An arginine on one of the target's strands, offering both a positive charge and a long side chain to pack against, was the most distinctive residue of the site. The target was a CSD domain-containing protein from Burkholderiales, possibly a single domain of it, and the binder was an antibody Fv. All structures and binding effects described here were predicted by computation, and none was measured in an experiment.

Target sequence: MTTLNLSAVPLQEGTVARLNPKAGFGYVRDQSGANEYIFVFGFALKHSQAKNLSVGKAVHFRVSGQGRVDKLLFDERVQTER

Starting design: VH: EVQLQQFGAELVKPGASVKISCKASGYTFDAYLIDWVKQSHGKSLEWIGDIFTENGATVYNQKFKGKATLTVDKSSSTAYMELRSLTSEDTAIYYCARHDGDGLGHWGQGTSVTVSS VL: DIVMTQSPSSLSVSAGEKVTMSCKSSQSLYISELKKNFLAWYQQKPGQPPKLLISGASTRESGVPDRFTGSGSGTDFTLTISSVQAEDLAVYYCQNLYGLTYTFGAGTKLELK

Folding the sequences together gives this model.
């Protein structure tokens, strides 16, 4: 069992609902499907990581007190990042 | 020069399907979204959906889910839209356009689809 | 879906007059991290595809004459033509590129008297 990574970073699960790669932003939809949040490249993730995103991809993300995504992670390395 | 080439007319029977093409040239095809837009005679523009040409990922206007299917062939730099189960409501001009991030900067000339018996 | 409301539906003006048309969105199109409004204006002449005039609410596209000005922010946007010319006869559309679906307004038709 590899649960230690989620305890190190308080993230929620979701999927990429929309990408605008040229403008550098997208949307994630939470697991319930009820809420969608904008994420901006260079703020929530590095621009180089954005190349690995596609609509429908499973992600872990954190929403700030202002309702914006401030961290977005996708892949096995999500469990080890802080 | 950026170009999106569409062919001008399709006459089809009710109940059939049609697949219309959008051939891109003059830019790096797999770096952009291609958007599709419907315009019925004398009516406003309706956004159908788009496709990221790099990986084929699509987003659809809910109104057109089940009606339109977007695909790409990267080897020929061509985007396609298939319309199924055609009715008279589908008679329109269908445009493809390149999505430049904050606008649809380059448009095809449109394909006129006419559904009649 | 974001509803885009354009007014008026049509305008009839004399050549050389100033024209102003409105586009309102049902929610803000502004992304503060990018300092940009995701609103575009298009011109469509009869028998032609739409042509992008203004991106980002206020950025004039290459080759678009200086008489076209896009302004506004958030939910309220304006396209202004400072001195209408005969070749400006068209329908003008706004479009949101902010939401999950990229909805268009119904258009403003510009005619010369």
């Amino acid at each position: 069992m590899t649960t230690l990574n989620l305890s190190a970073v308080p993230l929620q699960e979701g999927t990429v609902a929309r990408l605008n790669p040229k403008a550098g932003f997208g949307y994630v939809r939470d697991q319930s499907g009820a809420n969608e949040y904008i994420f901006v490249f260079g703020f929530a993730l590095k621009h180089s990581q954005a190349k690995n995103l596609s609509v429908g991809k499973a992600v872990h993300f954190r929403v700030s007190g202002q309702g914006r995504v401030d961290k977005l992670l996708f892949d096995e390395r999500v469990q080890t990042e802080r | 020069e950026v170009q999106l080439q569409q062919f001008g007319a399709e006459l089809v029977k009710p109940g059939a399907s049609v697949k219309i093409s959008c051939k891109a040239s003059g830019y790096t095809f797999d770096a952009y979204l291609i958007d599709w837009v419907k315009q019925s005679h004398g009516k406003s523009l309706e956004w159908i959906g788009d496709i990221f040409t790099e990986n084929g990922a699509t987003v659809y206007n809910q109104k057109f889910k089940g009606k339109a299917t977007l695909t790409v062939d990267k080897s020929s730099s061509t985007a396609y839209m298939e319309l199924r189960s055609l009715t008279s409501e589908d008679t329109a001009i269908y445009y493809c356009a390149r999505h430049d991030g904050d606008g649809l900067g380059h448009w095809g000339q449109g394909t006129s689809v006419t559904v009649s018996s | 879906d974001i509803v885009m409301t354009q007014s008026p539906s049509s305008l009839s003006v004399s050549a050389g007059e100033k024209v102003t048309m409105s586009c309102k969105s049902s929610q803000s199109l502004y992304i503060s991290e990018l300092k940009k409004n995701f609103l575009a204006w298009y011109q469509q002449k009869p028998g032609q595809p739409p042509k992008l005039l203004i991106s980002g609410a206020s950025t004039r596209e290459s080759g678009v004459p200086d008489r076209f000005t896009g302004s506004g922010s958030g939910t309220d946007f304006t396209l202004t033509i400072s001195s209408v010319q005969a070749e400006d006869l068209a329908v003008y559309y706004c479009q949101n590129l902010y939401g999950l679906t990229y909805t268009f307004g119904a258009g403003t038709k510009l005619e010369l008297k």

Heavy- and light-chain residues carry the prefixes H: and L:, and target residues carry none. Numbering is sequential along each chain and follows no antibody scheme.

In the starting design, that arginine, R18, formed a salt bridge with H:D50 and a hydrogen bond with L:Y102. The heavy chain also met the loop around P21 and K22, where the backbone of H:G101 hydrogen-bonded to neighbouring N20. The light chain covered a largely hydrophobic surface made of F25, Y27, I38, V40 and F43, and L:E33 paired with R68.

Step 1 combined H:L33->Y in CDR-H1 with H:F52->Y in CDR-H2, and the design outperformed the start in silico. Both old side chains had packed on P21, as did both tyrosines. H:Y33 also lay against L19 and hydrogen-bonded to its backbone, while H:V59 lost touch with V55. The added bond, which leucine's side chain cannot make, was a plausible source of the gain, although neither mutation was tested alone. This design became the running best.

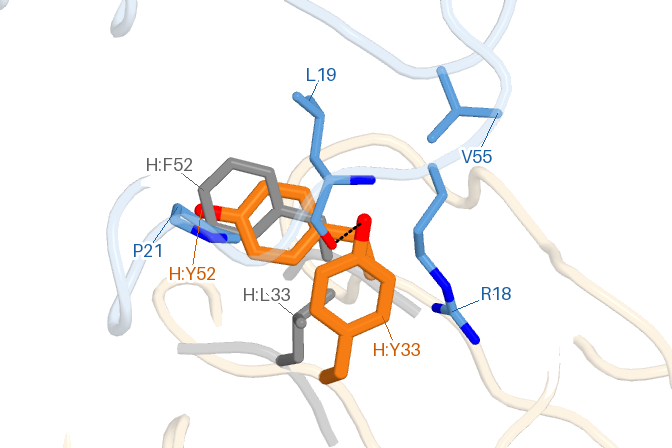
H:L33->Y and H:F52->Y near R18, L19, P21 and V55, with old side chains in gray, new ones in orange and target residues in blue. The close-ups each come from a single predicted structure, whose polar contacts are dashed; the description keeps to bonds found in a majority of the models.

Step 2 made H:G101->S in CDR-H3 and L:Y102->L in CDR-L3, and the result ranked far lower. The glycine's backbone had bonded to N20, and the tyrosine had both bonded to and packed on R18. The variant could not be placed reliably on the target, so crowding near N20 and weaker support for R18 both remained possible causes.

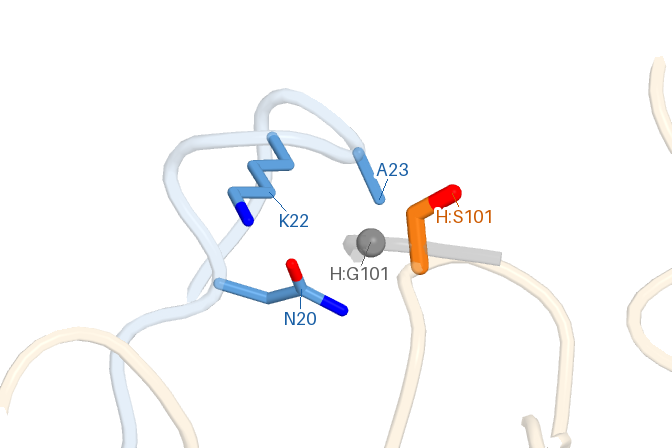
H:G101->S beside N20, K22 and A23.

With L:Y98->R and L:L100->M, both in CDR-L3, step 3 was expected to give a stronger binder. The flexible methionine kept leucine's packing on R18, Y27 and E36 and its backbone bond to R18, and reached A17 as well. The arginine preserved a backbone bond to Y27, but gave up packing on I38 and brought a positive charge close to R68. The contacts therefore pointed to methionine as the likelier contributor, without proving it. Both mutations were carried into the running best.

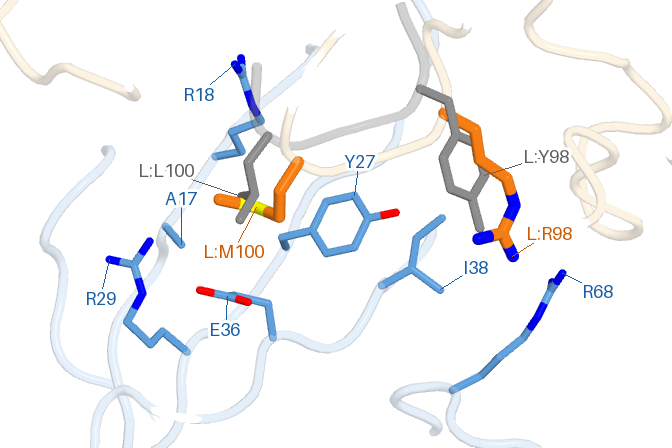
L:L100->M and L:Y98->R with A17, R18, Y27, E36, I38 and R68.

Step 4, H:A57->D in CDR-H2 with L:Y102->F, ranked about level with the running best and was not kept. Like alanine, the aspartate packed on V55, and it added a hydrogen bond to that residue's backbone. Phenylalanine still rested against R18 but lacked the hydroxyl to bond with it. The gain and loss may have cancelled, or both may have been minor.

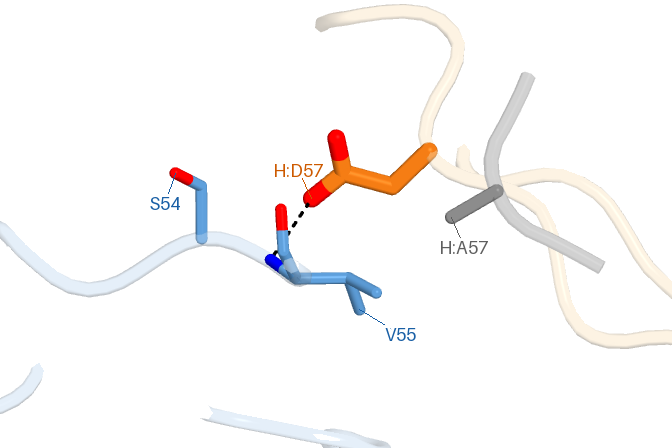
H:A57->D next to S54 and V55.

In step 5, H:G101->L and L:R98->W produced what was expected to be a much weaker binder. The original residues had used their backbones to bond to N20 and Y27, respectively, and no dependable binding arrangement emerged for the variant. Added bulk at either position could have prevented the close approach that such bonds require.

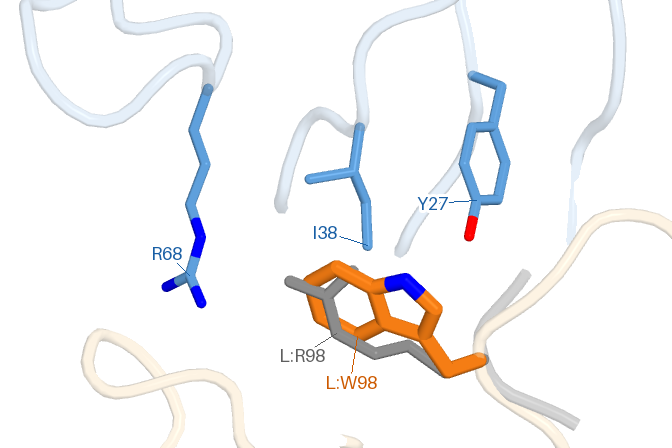
L:R98->W near Y27, I38 and R68.

H:Y33->W and L:M100->Y, in step 6, left in silico performance essentially unchanged. Tryptophan lost the bond to the L19 backbone and leaned on R18 and V55 instead. Tyrosine reproduced the methionine's contacts and added a hydrogen bond to R29. Elsewhere, H:D102 formed a salt bridge with K22, while H:Y32 left K22 and H:A57 left V55. Larger rings seemed to fit, but brought no net benefit and were not retained.

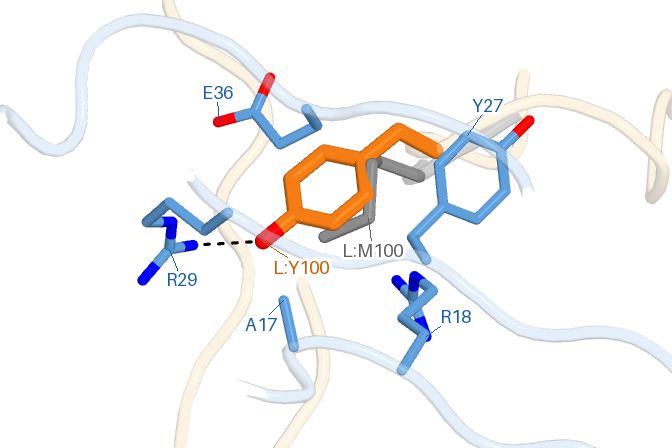
L:M100->Y among A17, R18, Y27, R29 and E36.

Step 7 paired H:V59->I in CDR-H2 with L:F38->L in CDR-L1, and the ranking hardly moved. Isoleucine packed on R18 as valine had, and the smaller leucine held F25 but no longer reached A23. H:D102 again paired with K22 and L:L34 touched G24, whereas H:Y32 and H:A57 lost their packing. Both positions appeared to accept a change of hydrophobic side chain, and the running best stood.

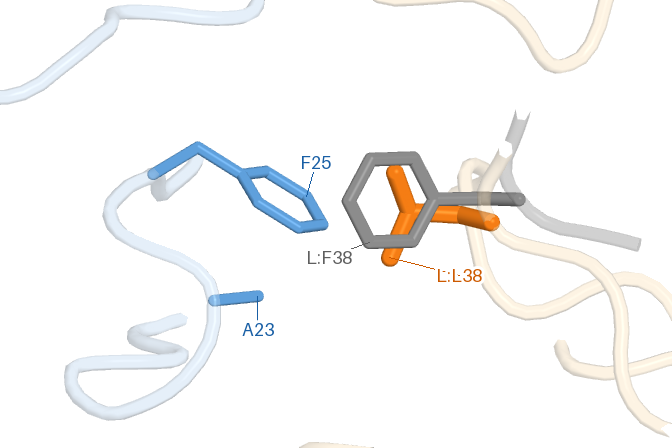
L:F38->L beside A23 and F25.

Step 8 brought together H:Y33->W and the CDR-L1 mutation L:E33->L, and was expected to bind about as strongly as the running best, which stayed in place. This time tryptophan kept the bond to the L19 backbone and also touched V55. Leucine covered V40, F43 and R68 as glutamate had, but could not form the salt bridge, and L:R98 was no longer near R68. The salt bridge thus looked dispensable when packing was preserved, though relief of that repulsion may have compensated.

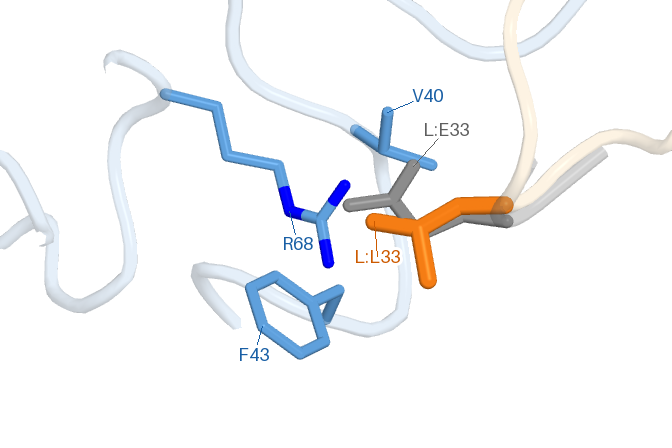
L:E33->L against V40, F43 and R68.

The CDR-H3 mutations H:G101->N and H:D102->T made step 9 underperform in silico. Asparagine packed on N20 and K22 and bonded to the K22 backbone, but glycine's backbone bond to N20 disappeared. The aspartate had only grazed A23, and threonine made no lasting contact. H:Y32 also came away from K22. The new contacts may have been a poor exchange for the close fit of glycine, although the threonine could have contributed to the decline.

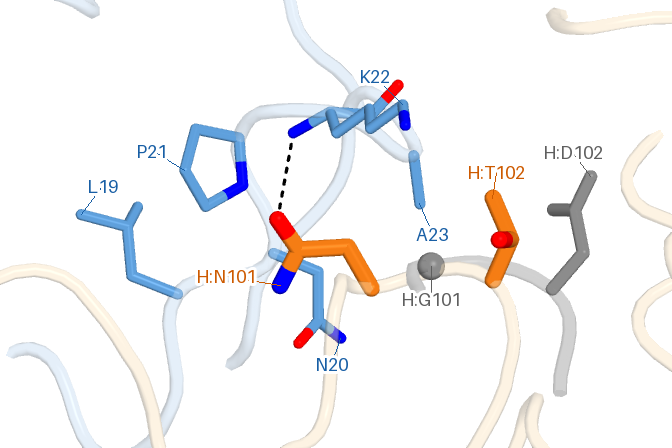
H:G101->N and H:D102->T along the target stretch from L19 to A23.

Step 10 introduced H:D50->W in CDR-H2 and H:D100->Y in CDR-H3, and the design ranked far lower. H:D50 had supplied the salt bridge to R18, while H:D100 had only brushed K22. The prediction did not settle on a credible complex. Replacing the arginine's charge partner with a large ring was a likely cause, but the tyrosine's share was unknown.

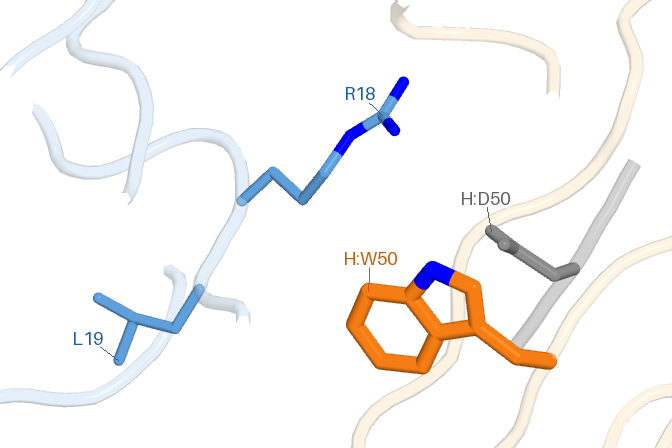
H:D50->W near R18 and L19.

Step 11, with H:Y32->E in CDR-H1 and H:D100->Q, performed about as well in silico as the running best and was set aside. Tyrosine had packed on K22, and glutamate found no stable contact despite the lysine's opposite charge. Glutamine stayed at the margin, lightly touching N20 and K22. Neither the ring at H:32 nor the charge at H:100 appeared essential.

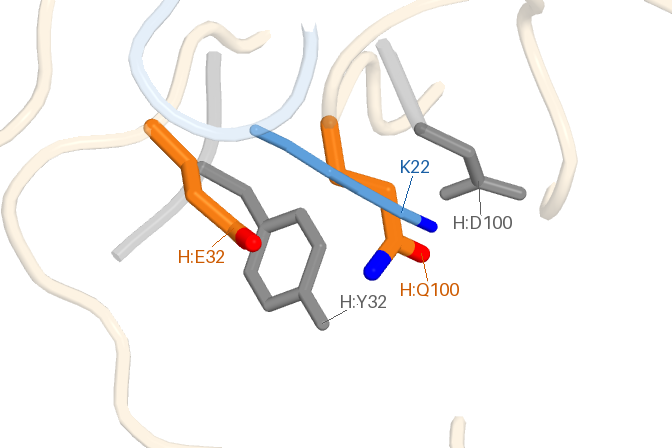
H:Y32->E and H:D100->Q around K22.

No clear change in rank followed H:Y32->F and H:D50->E in step 12, and neither was adopted. Phenylalanine packed on K22 as tyrosine had, and the longer glutamate preserved the salt bridge to R18. H:W47 came into contact with R18, and H:V59 took over from H:A57 against V55. Together with step 10, this suggested that an acidic group at H:50 mattered more than its exact reach.

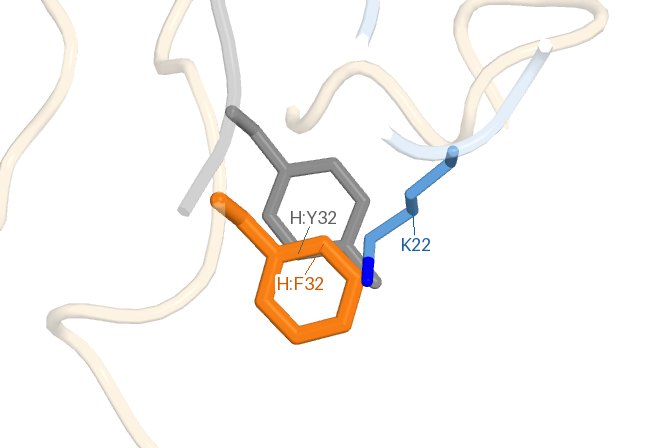
H:Y32->F beside K22.

Step 13 combined L:E33->G with the reversion L:R98->Y and was expected to yield a weaker binder. Glycine gave up the salt bridge to R68 and the packing on V40, F43 and R68. Tyrosine kept the backbone bond to Y27, regained I38 and removed the positive charge near R68. Since those changes looked favorable, the uncovered patch at L:33 was the more plausible cause.

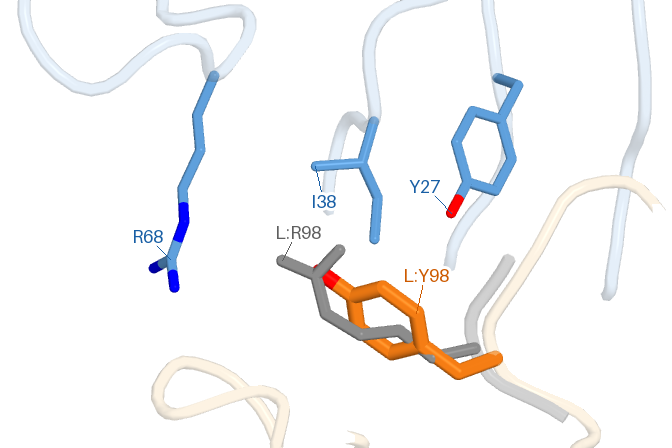
L:R98->Y with Y27, I38 and R68.

L:E33->S, again with L:R98->Y, underperformed by a wide margin in step 14. Tyrosine behaved as before, and serine made only glancing contact with V40 in place of glutamate's packing and salt bridge. Given that leucine had been tolerated, L:33 seemed to need a side chain long enough to cover the patch. The contacts did not explain why the drop was larger with serine than with glycine.

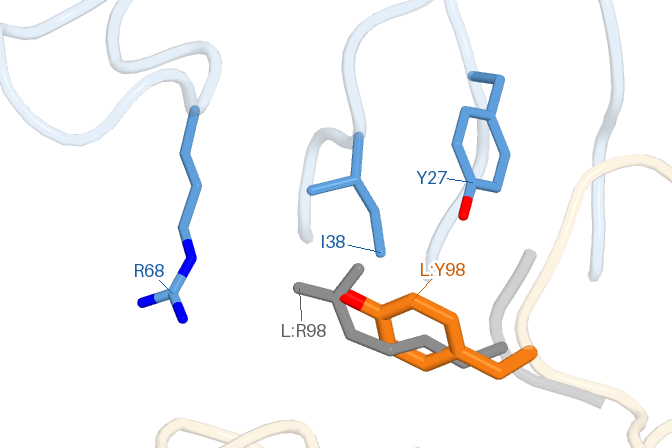
L:R98->Y near target residues Y27, I38 and R68.

For step 15, H:D100->W and the CDR-L3 mutation L:G99->K, a much weaker binder was expected. Tryptophan packed on P21 and K22, where aspartate had scarcely made contact, and H:Y32 lost its hold on K22. Lysine, like glycine, only skimmed R18 and Y27. These contacts did not account for so large a fall. Bulk in CDR-H3, a positive charge near R18 or lost flexibility in CDR-L3 might each have played a part.

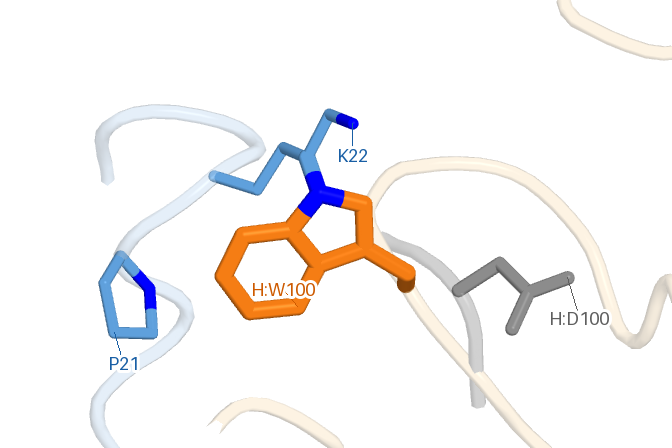
H:D100->W next to P21 and K22.

Step 16 made H:V59->H and L:R98->H, and ranked alongside the running best without replacing it. H:H59 kept valine's packing on R18, reached V55, and hydrogen-bonded to R18 and the A17 backbone. L:H98 retained the backbone bond to Y27, bonded to it through the side chain too, and avoided the charge clash with R68. The richer bonding gave no net advantage, perhaps because burying polar groups costs them their bonds to water.

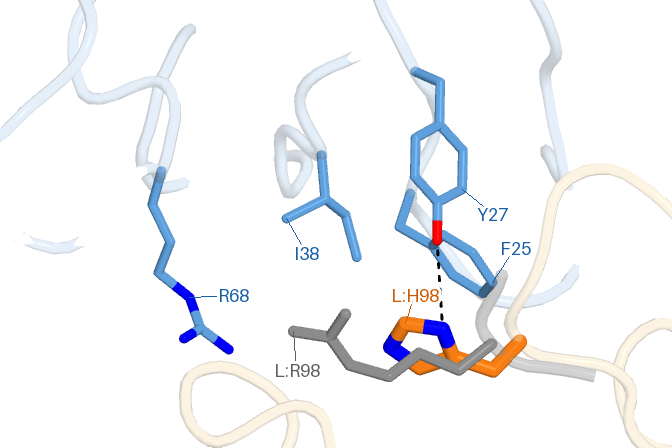
L:R98->H among F25, Y27, I38 and R68.

In step 17, H:G101->Q with L:F38->L markedly underperformed in silico. Glutamine packed on K22, but the backbone bond to N20 was lost. Leucine kept F25 and dropped A23, and L:I31 came away from F25. Because L:F38->L had been tolerated in step 7, the glutamine was the likelier cause, in line with the other substitutions of this glycine.

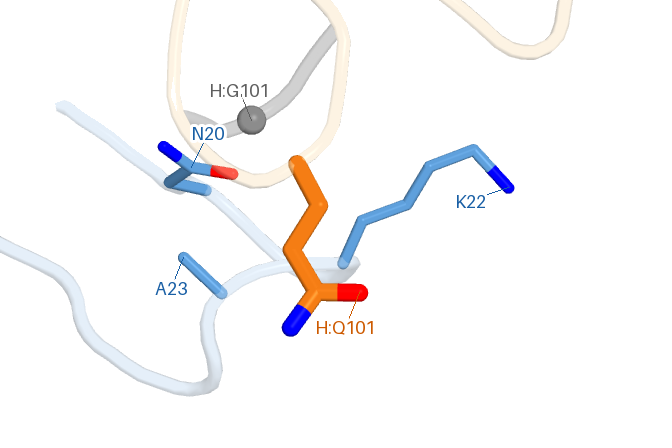
H:G101->Q beside N20, K22 and A23.

The overall best was the design from step 3, carrying H:L33->Y, H:F52->Y, L:Y98->R and L:L100->M. It ranked higher than the start, and its interface was predicted with moderate confidence.

Final design: VH: EVQLQQFGAELVKPGASVKISCKASGYTFDAYYIDWVKQSHGKSLEWIGDIYTENGATVYNQKFKGKATLTVDKSSSTAYMELRSLTSEDTAIYYCARHDGDGLGHWGQGTSVTVSS VL: DIVMTQSPSSLSVSAGEKVTMSCKSSQSLYISELKKNFLAWYQQKPGQPPKLLISGASTRESGVPDRFTGSGSGTDFTLTISSVQAEDLAVYYCQNLRGMTYTFGAGTKLELK

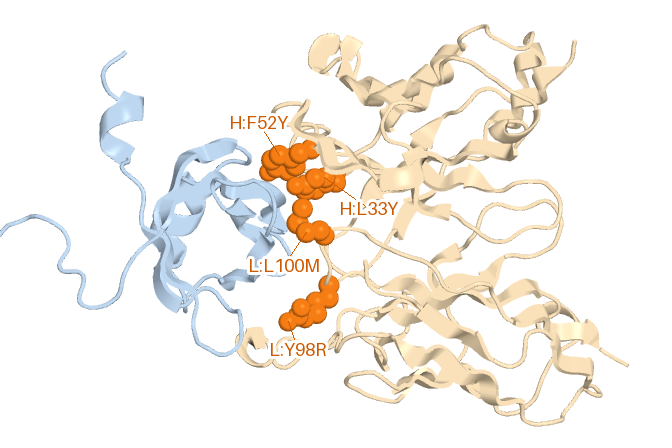
The whole final complex, with the target in pale blue, the binder in pale orange and the side chains that differ from the start as orange spheres.

With mutations made in pairs, the preferences of individual positions remained inferences. Around R18, the predictions favored an acidic residue at H:50, an aromatic ring at L:102, and a sizeable side chain at L:100, such as methionine or tyrosine, that also spanned A17, Y27 and E36. At H:33 they favored an aromatic residue able to hydrogen-bond to the L19 backbone, and at H:101 a glycine with its backbone bonded to N20. On the hydrophobic face, L:I31, L:L34 and L:F38 covered F25, while L:33 was best served by glutamate or leucine reaching V40, F43 and R68. L:98 bonded to Y27 through its backbone, and H:32, H:57 and H:59 appeared permissive.

The predictions argued against any of the side chains tried at H:101, against glycine or serine at L:33, and against a bulky, uncharged replacement for H:D50. Less certainly, they disfavored large rings at H:100, tryptophan at L:98, lysine at L:99 and leucine at L:102. Overall, they favored a binder that surrounded R18, stayed compact beside N20 and kept the hydrophobic face covered.